# Editing a minibinder against a chalcone isomerase domain-containing protein

The starting design is a helical minibinder of 68 residues, modelled against a chalcone isomerase domain-containing protein from Burkholderiales. The target sequence may be a single domain of that protein.

Starting design: SEEVSEEELEEMRAAAIYFAIEFGFPENLEEIKNLSPEELQEIYDFVVEMVFEDKEEFREVYKEYFGQ

Target: MVAVLALACGPAAAATLEGARFDDTVRLAGSDLRLNGLGLRAVSILKGYVAGLYLTQKAGTGEEAMAAPGPKRVQMRLLIDAPPQVFNKALVSGIRKNASEAELAALRERIDLFESMIDAAGTLRQGDTVDLDYEPARGMTLAVNGKAQPAVVPGADFYNAVLGIFVGPRPVDAKLKSGLLGQ

Structure prediction before any mutation:
Amino acid sequence: MVAVLALACGPAAAATLEGARFDDTVRLAGSDLRLNGLGLRAVSILKGYVAGLYLTQKAGTGEEAMAAPGPKRVQMRLLIDAPPQVFNKALVSGIRKNASEAELAALRERIDLFESMIDAAGTLRQGDTVDLDYEPARGMTLAVNGKAQPAVVPGADFYNAVLGIFVGPRPVDAKLKSGLLGQ
Amino acid sequence: SEEVSEEELEEMRAAAIYFAIEFGFPENLEEIKNLSPEELQEIYDFVVEMVFEDKEEFREVYKEYFGQ
Repeated sequence: MVAVLALACGPAAAATLEGARFDDTVRLAGSDLRLNGLGLRAVSILKGYVAGLYLTQKAGTGEEAMAAPGPKRVQMRLLIDAPPQVFNKALVSGIRKNASEAELAALRERIDLFESMIDAAGTLRQGDTVDLDYEPARGMTLAVNGKAQPAVVPGADFYNAVLGIFVGPRPVDAKLKSGLLGQ
Repeated sequence: SEEVSEEELEEMRAAAIYFAIEFGFPENLEEIKNLSPEELQEIYDFVVEMVFEDKEEFREVYKEYFGQ
């Protein structure tokens, strides 16, 4: 019985970019998520990370990704070492590019909380997997190599501000955005 | 119109080299030598923004480590 089901499931499917492997599906908060796309964050020859976007439904625009129902994941595979100060600067700079002063003021306490979670995670190393997860009932979590920080940042608006770094109107990297949106 | 001086290009290469060494990418050192001024400017702006407070902090590190 079990062996027949294993044979009927077929081989696991995944996508690869820059040697980083991303499964086509992941399970989060009781939902199956599908890989919407993946892309490389780079500055010229300096390759920082590969990211994959996981959603419950296909999104071809940043607005569709933000509006997608259910849980979400941005999974990053580090290609460099990143001290927490560098990660925090990237977070704040990326949110600021897409947010008004009023929006930043509304997010400030939650940005501070997320920065403390990044500090607690410590220096990220080449090869590390970082999961930026959204669960509608809880909020945003941070995990490194599958180890989640205990704190949770509430609000879909906060997660969408973070997601906007990747797929917003002023993304950190236009090629990364295109890859995450399956283009 | 402003041109980037050879001294400025040297600083930009130093920033790229610093980043490559400090963040675990020594394999890129030879490739840095062949980058265009535009590519060097892009890396420089990134390194200054993400690693340092500003250009002045970078230049203090540059003078200490490379200027002797």

From the binder's first helix, Phe19 rests on target Leu46, while Phe23 lies against target Pro83 and Val86 and shares a backbone-to-backbone hydrogen bond with target Asp81. In the following loop, Phe25 meets target Ile80. Binder Asn28, Glu31 and Leu35 gather around target Ile45.

The third helix places Glu42 and Phe46 against target Val43, and Ile43 against target Ser44 and Leu46. Further along, binder Glu49, Met50 and Phe52 engage a target helix carrying Lys89, Ala90 and Ser93.

All structures and outcomes here are computed, with each effect reflecting a prediction model's score for the interface, and none has been confirmed by experiment. Each round makes an edit to the working design, the best one so far, and is compared with it.

## Round 1: Phe23Pro

Phe23Pro, in the first helix, brings a large predicted loss. Phenylalanine lay against target Pro83 and Val86 and bonded through its backbone to target Asp81, whereas the proline variant cannot be placed reliably. Proline lacks both the aromatic ring and a backbone amide hydrogen, so lost packing and a distorted helix are plausible causes. Phe23 stays.

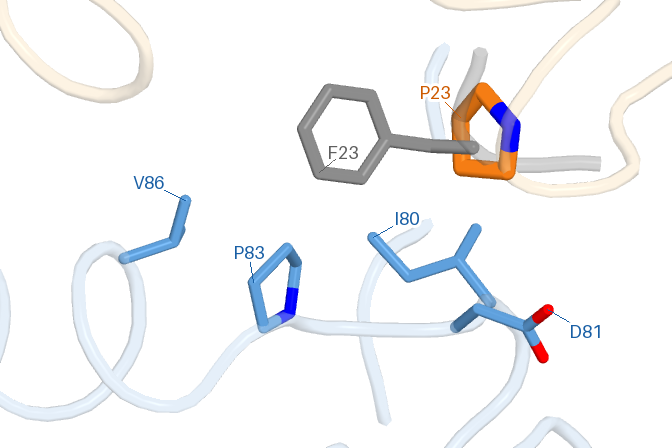
Phe23Pro, with the old side chain in gray, the new one in orange, and target Ile80, Asp81, Pro83 and Val86 in blue. Dashes in these pictures mark polar contacts in a single prediction; the text follows the consensus of the predictions, so the two can differ.

## Round 2: Phe25Ala

With Phe25Ala, the modelled interaction gets stronger. The ring at this loop position rested on target Ile80, while alanine only grazes target Ile80 and Gln126. Binder Asn28 also gains contact with target Leu46. The ring may have been too bulky for its surroundings, so that removing it lets neighbouring residues settle. Ala25 enters the working design.

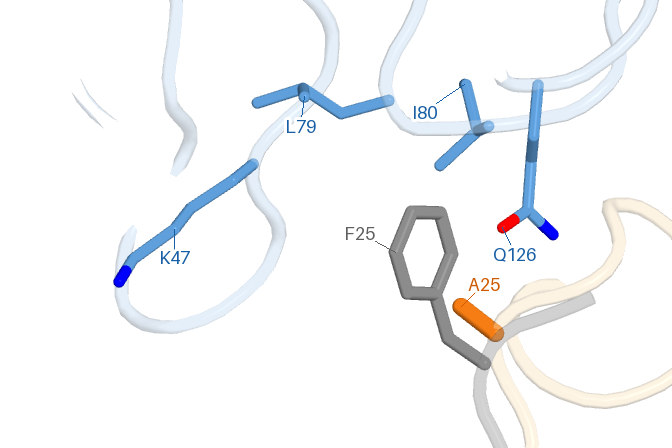
Phe25Ala beside target Lys47, Leu79, Ile80 and Gln126.

## Round 3: Phe46Asn

Phe46Asn, in the third helix, is inferior by the score. Asparagine keeps the contact with target Val43 and adds a hydrogen bond to target Arg41, and binder Glu39 gains one to target Ser44. However, binder Met50 comes away from target Lys89 and Ala90. Polar groups must shed water to pair up, so the new bonds probably repay less than the lost packing costs. The edit is dropped.

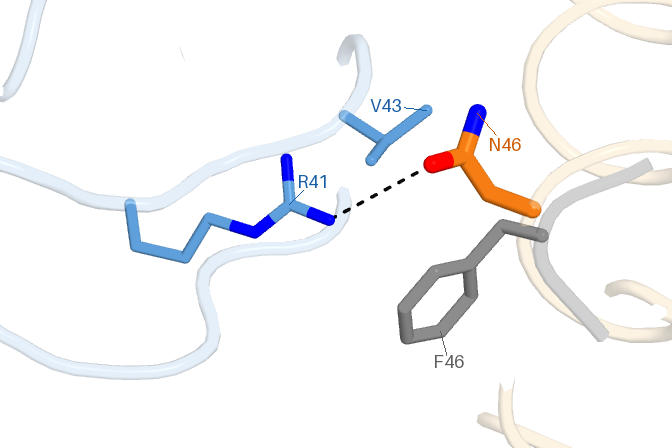
Phe46Asn with target Arg41 and Val43.

## Round 4: Asn28Val

Asn28Val, in the second helix, is predicted to strengthen binding. Asparagine touched target Ile45 and Leu46; valine touches only Ile45, and binder Glu31 loses its own contact with that residue. A nonpolar side chain is likely a better partner for isoleucine than an amide, suggesting that the chemistry of a contact can outweigh its extent. Val28 is carried forward.

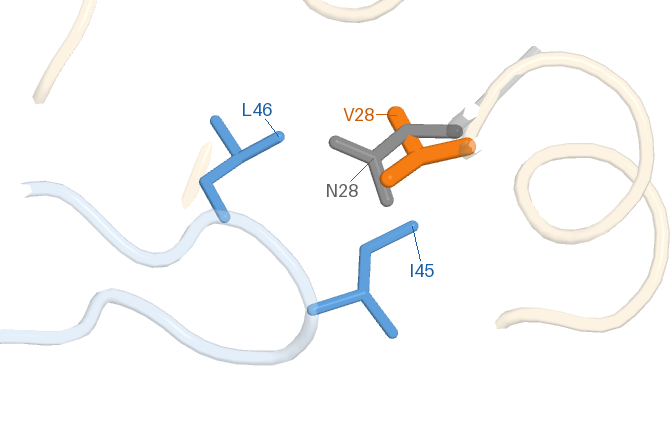
Asn28Val next to target Ile45 and Leu46.

## Round 5: Tyr62Lys

Tyr62Lys comes out ahead in the prediction. At this position in the fourth helix, neither residue makes lasting contact with the target, so the contacts do not explain the gain. An indirect effect on the binder's fold or charge is possible. Lys62 joins the working design.

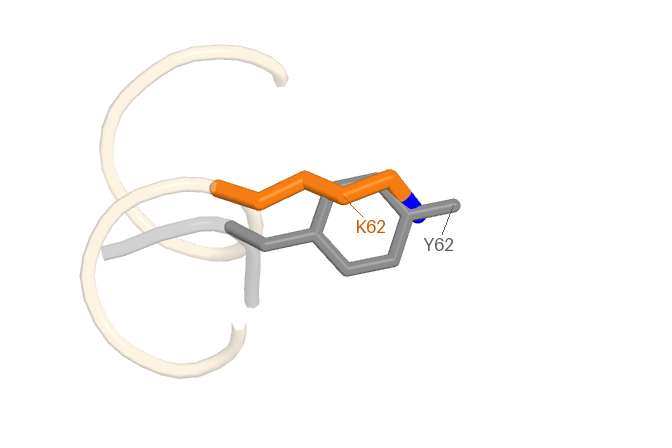
Tyr62Lys, with no target residue near enough to be drawn.

## Round 6: Phe52Asp

Phe52Asp makes the modelled interaction much weaker. In the loop after the third helix, a salt bridge to target Lys89 replaces the backbone hydrogen bond that Phe52 made to it, and binder Glu49 loses its backbone bond to the same lysine. The charge pair seems a poor substitute for that backbone arrangement, which the ring may help to hold in shape. Phe52 is retained.

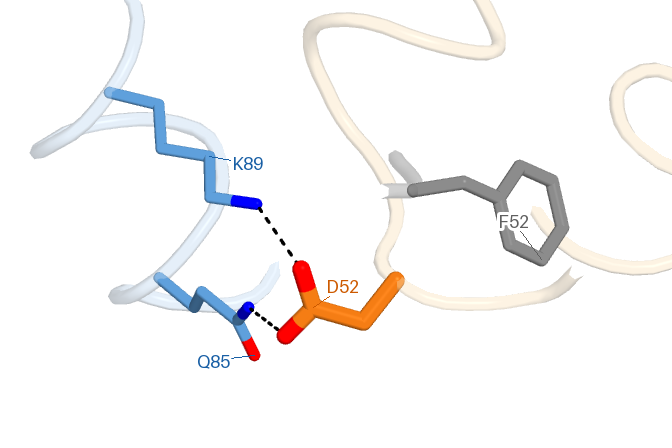
Phe52Asp near target Gln85 and Lys89.

## Round 7: Leu35His

Leu35His, in the loop after the second helix, is far inferior by the score. Histidine lies against target Ile45 as leucine did, but binder Met50 loses contact with target Lys89. A polar ring probably suits isoleucine less well and may shift the binder, though these modest changes do not fully account for so large a loss. The working design keeps Leu35.

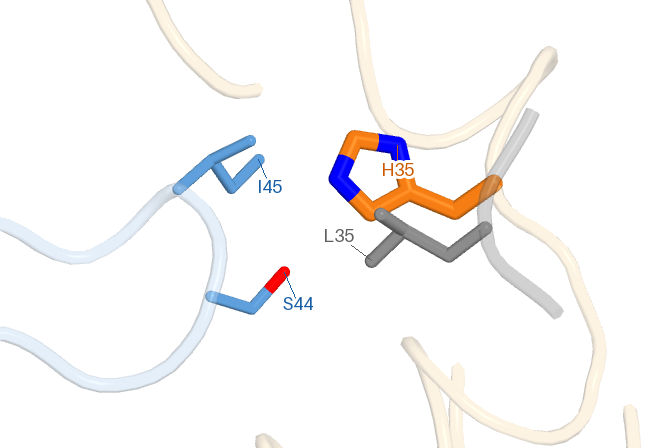
Leu35His alongside target Ser44 and Ile45.

## Round 8: Phe23Val

Phe23Val is predicted to weaken binding. In the working design, the ring spans target Ile80, Pro83 and Val86. Valine keeps the Ile80 contact and the backbone bond to target Asp81 but no longer meets Pro83 or Val86, and a new contact between binder Glu42 and target Ser44 does not compensate. Together with the proline result, this suggests that the site needs a large nonpolar side chain. Phe23 remains.

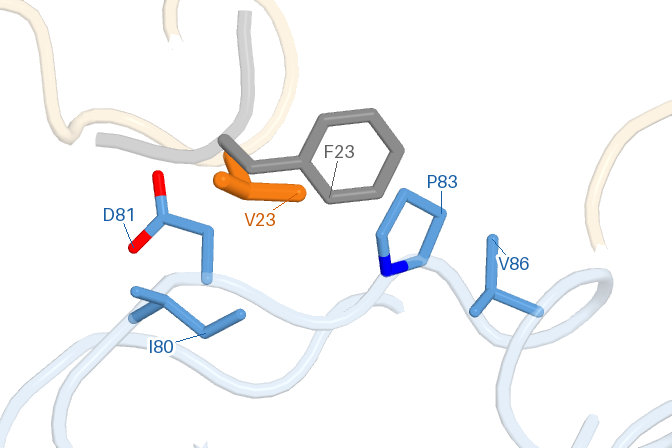
Phe23Val facing target Ile80, Asp81, Pro83 and Val86.

## Round 9: Glu42Gln

Glu42Gln leaves the prediction essentially level. Glutamate, in the third helix, leaned on target Val43, while glutamine only brushes target Val43 and Ser44. Neither the negative charge nor that packing appears to contribute much, and the edit is not adopted.

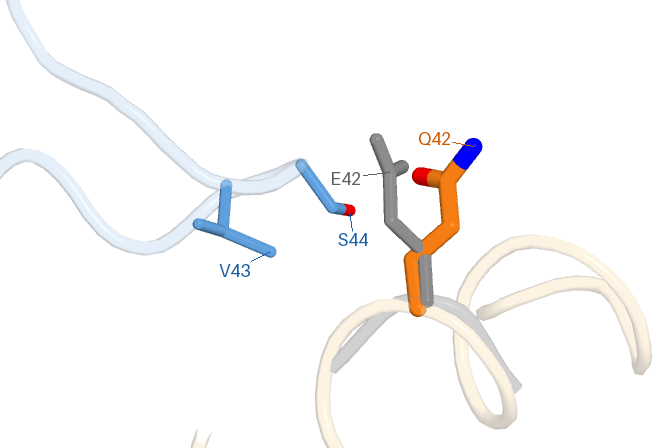
Glu42Gln with target Val43 and Ser44.

## Round 10: Ile43Met

Ile43Met, also in the third helix, comes out behind in the prediction. Methionine preserves the contacts with target Ser44 and Leu46 and even reaches target Ile45, so lost contact is not the explanation. Perhaps the compact, branched isoleucine fits more snugly than a long, flexible chain. Binder Ile43 stays.

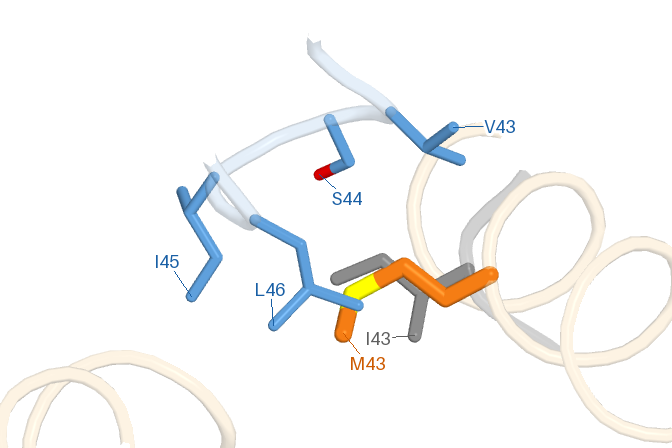
Ile43Met against target Val43, Ser44, Ile45 and Leu46.

## Round 11: Phe19Pro

A large predicted loss follows from Phe19Pro. The ring covered target Leu46 and Ile80, whereas proline scarcely reaches Leu46, and binder Phe23 loses its hold on target Val86. Proline probably both empties a hydrophobic site and bends the first helix, displacing Phe23 one turn away. The edit is discarded.

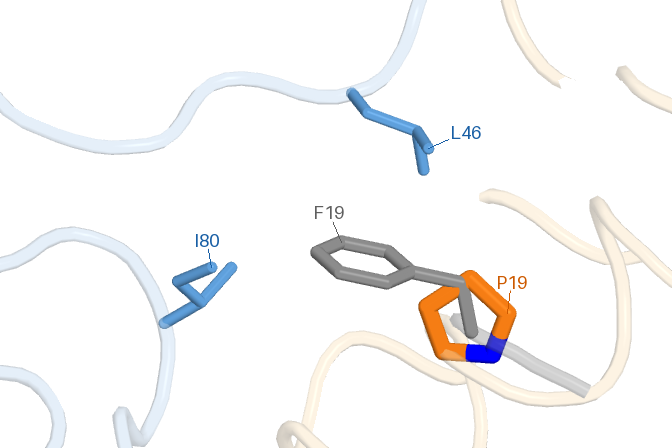
Phe19Pro beside target Leu46 and Ile80.

## Round 12: Ala25Leu

Ala25Leu is superior by the score. Where alanine only skimmed target Ile80, leucine sits against both Ile80 and Leu46 of the target. Since alanine had itself improved on phenylalanine, size alone cannot be the rule. Leucine seems to fill this nonpolar space in a way the broad, rigid ring could not. Leu25 goes into the working design.

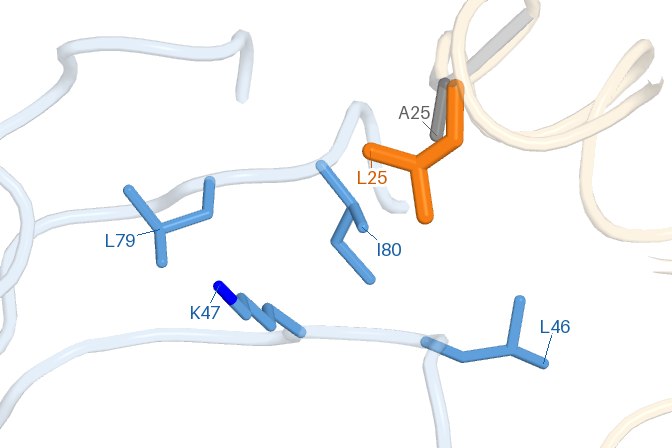
Ala25Leu among target Leu46, Lys47, Leu79 and Ile80.

## Round 13: Leu25Gln

The modelled interaction gets weaker with Leu25Gln. Glutamine still touches target Ile80 and forms hydrogen bonds to the backbone of target Lys47 and Leu79, but it gives up target Leu46. As in round 3, new hydrogen bonds apparently fail to make up for lost nonpolar packing. Leu25 is kept.

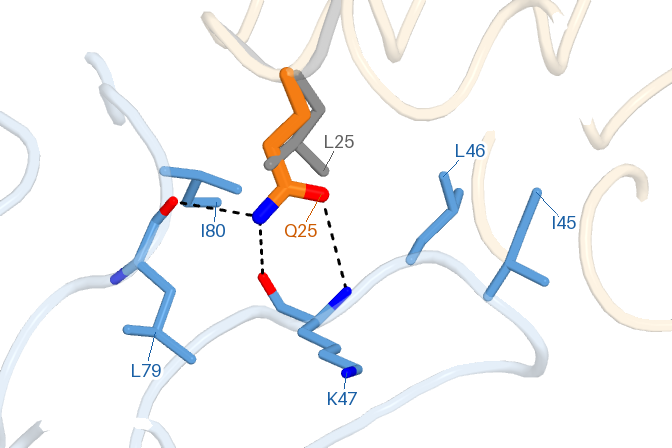
Leu25Gln with target Ile45, Leu46, Lys47, Leu79 and Ile80.

## Round 14: Glu39Gln

Glu39Gln, in the third helix, is about even by the score. Both side chains make only glancing contact with target Ser44, which suggests that charge matters little here. Binder Phe19 loses contact with target Ile80, at no evident cost. The working design is unchanged.

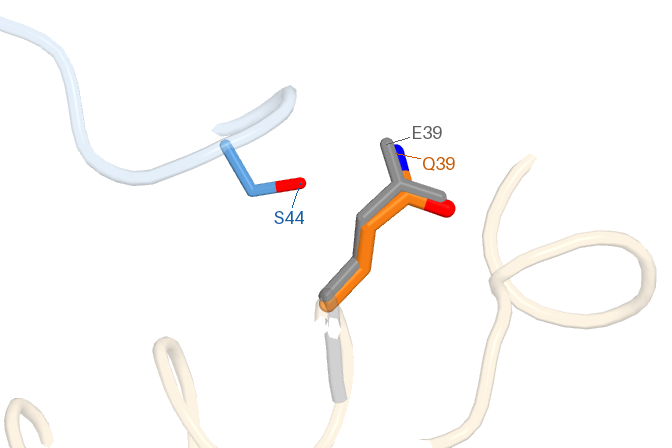
Glu39Gln near target Ser44.

## Round 15: Ile32Ala

Ile32Ala, in the second helix, gives a predicted loss. Isoleucine and alanine alike sit at the fringe of target Ile45, so the contacts offer no clear reason. The larger residue may brace the part of the binder that presents Val28 and Leu35. Ile32 is retained.

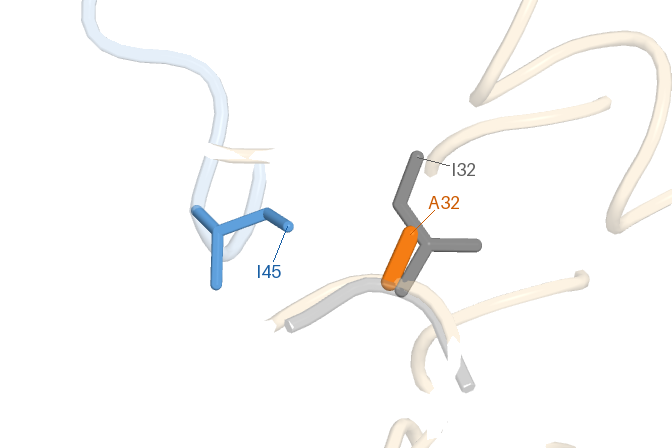
Ile32Ala next to target Ile45.

## Round 16: Glu53Asp

With Glu53Asp, predicted binding is much the same. Glutamate in this loop hardly reached target Lys89, while aspartate forms a salt bridge with it. Charge pairs exposed to water often yield little net energy, which may be the case here. The edit is not carried forward.

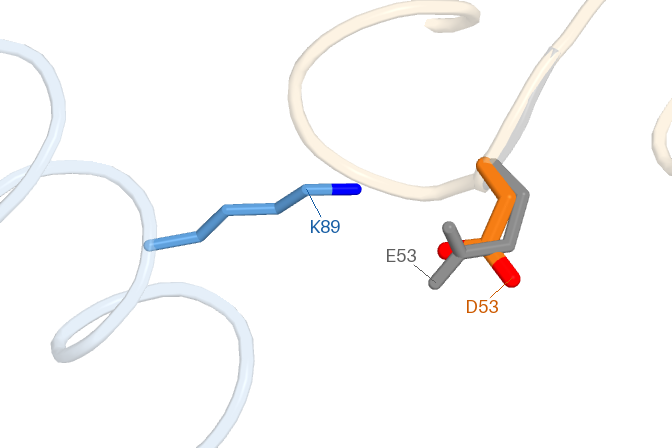
Glu53Asp beside target Lys89.

## The final design

The best design overall is the one reached in round 12: SEEVSEEELEEMRAAAIYFAIEFGLPEVLEEIKNLSPEELQEIYDFVVEMVFEDKEEFREVKKEYFGQ

It differs from the start by Phe25Leu (by way of alanine), Asn28Val and Tyr62Lys. It comes out far ahead of the starting design in the prediction, and its interface is modelled with confidence. Most of the original contacts persist, while binder Phe19 and Phe23 now also meet target Ile80, and the backbone of binder Gly24 forms a hydrogen bond with target Gln126.

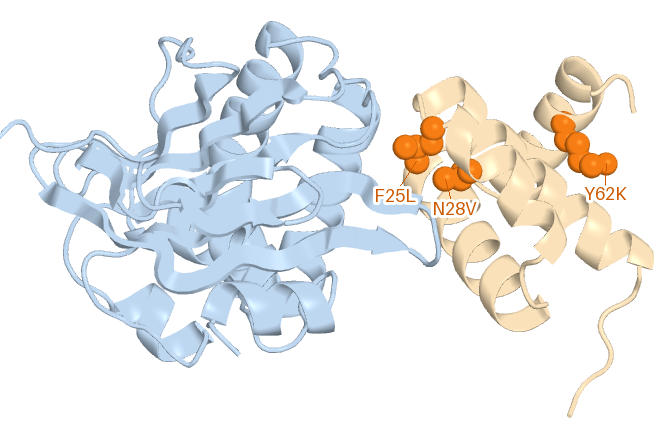
The whole final complex, with the target in pale blue, the binder in pale orange, and the side chains that differ from the start as orange spheres.

## What this target wants from a binder

The predictions favor well-fitted nonpolar side chains over the target surface formed by Val43, Ile45, Leu46, Ile80, Pro83 and Val86. On the binder, that means phenylalanine at positions 19 and 23 in an unbroken helix, and a medium-sized aliphatic residue, leucine, at 25. Around target Ile45 they favor binder Val28 and Leu35, possibly supported by Ile32. In the binder's third helix, branched Ile43 and aromatic Phe46 each outperform the alternative tried.

At target Lys89, the favored arrangement uses backbone hydrogen bonds from binder Glu49 and Phe52, with Met50 packed alongside. Salt bridges to that lysine bring no predicted gain, and the charges at binder positions 39 and 42 each seem dispensable. Binder Lys62 is preferred to tyrosine for reasons the contacts do not reveal.

The predictions argue against proline at binder positions 19 and 23, smaller side chains at 23 and 32, and polar replacements at 25, 35, 46 and 52. In these models, a new hydrogen bond or salt bridge does not repay the loss of a well-placed hydrophobic side chain.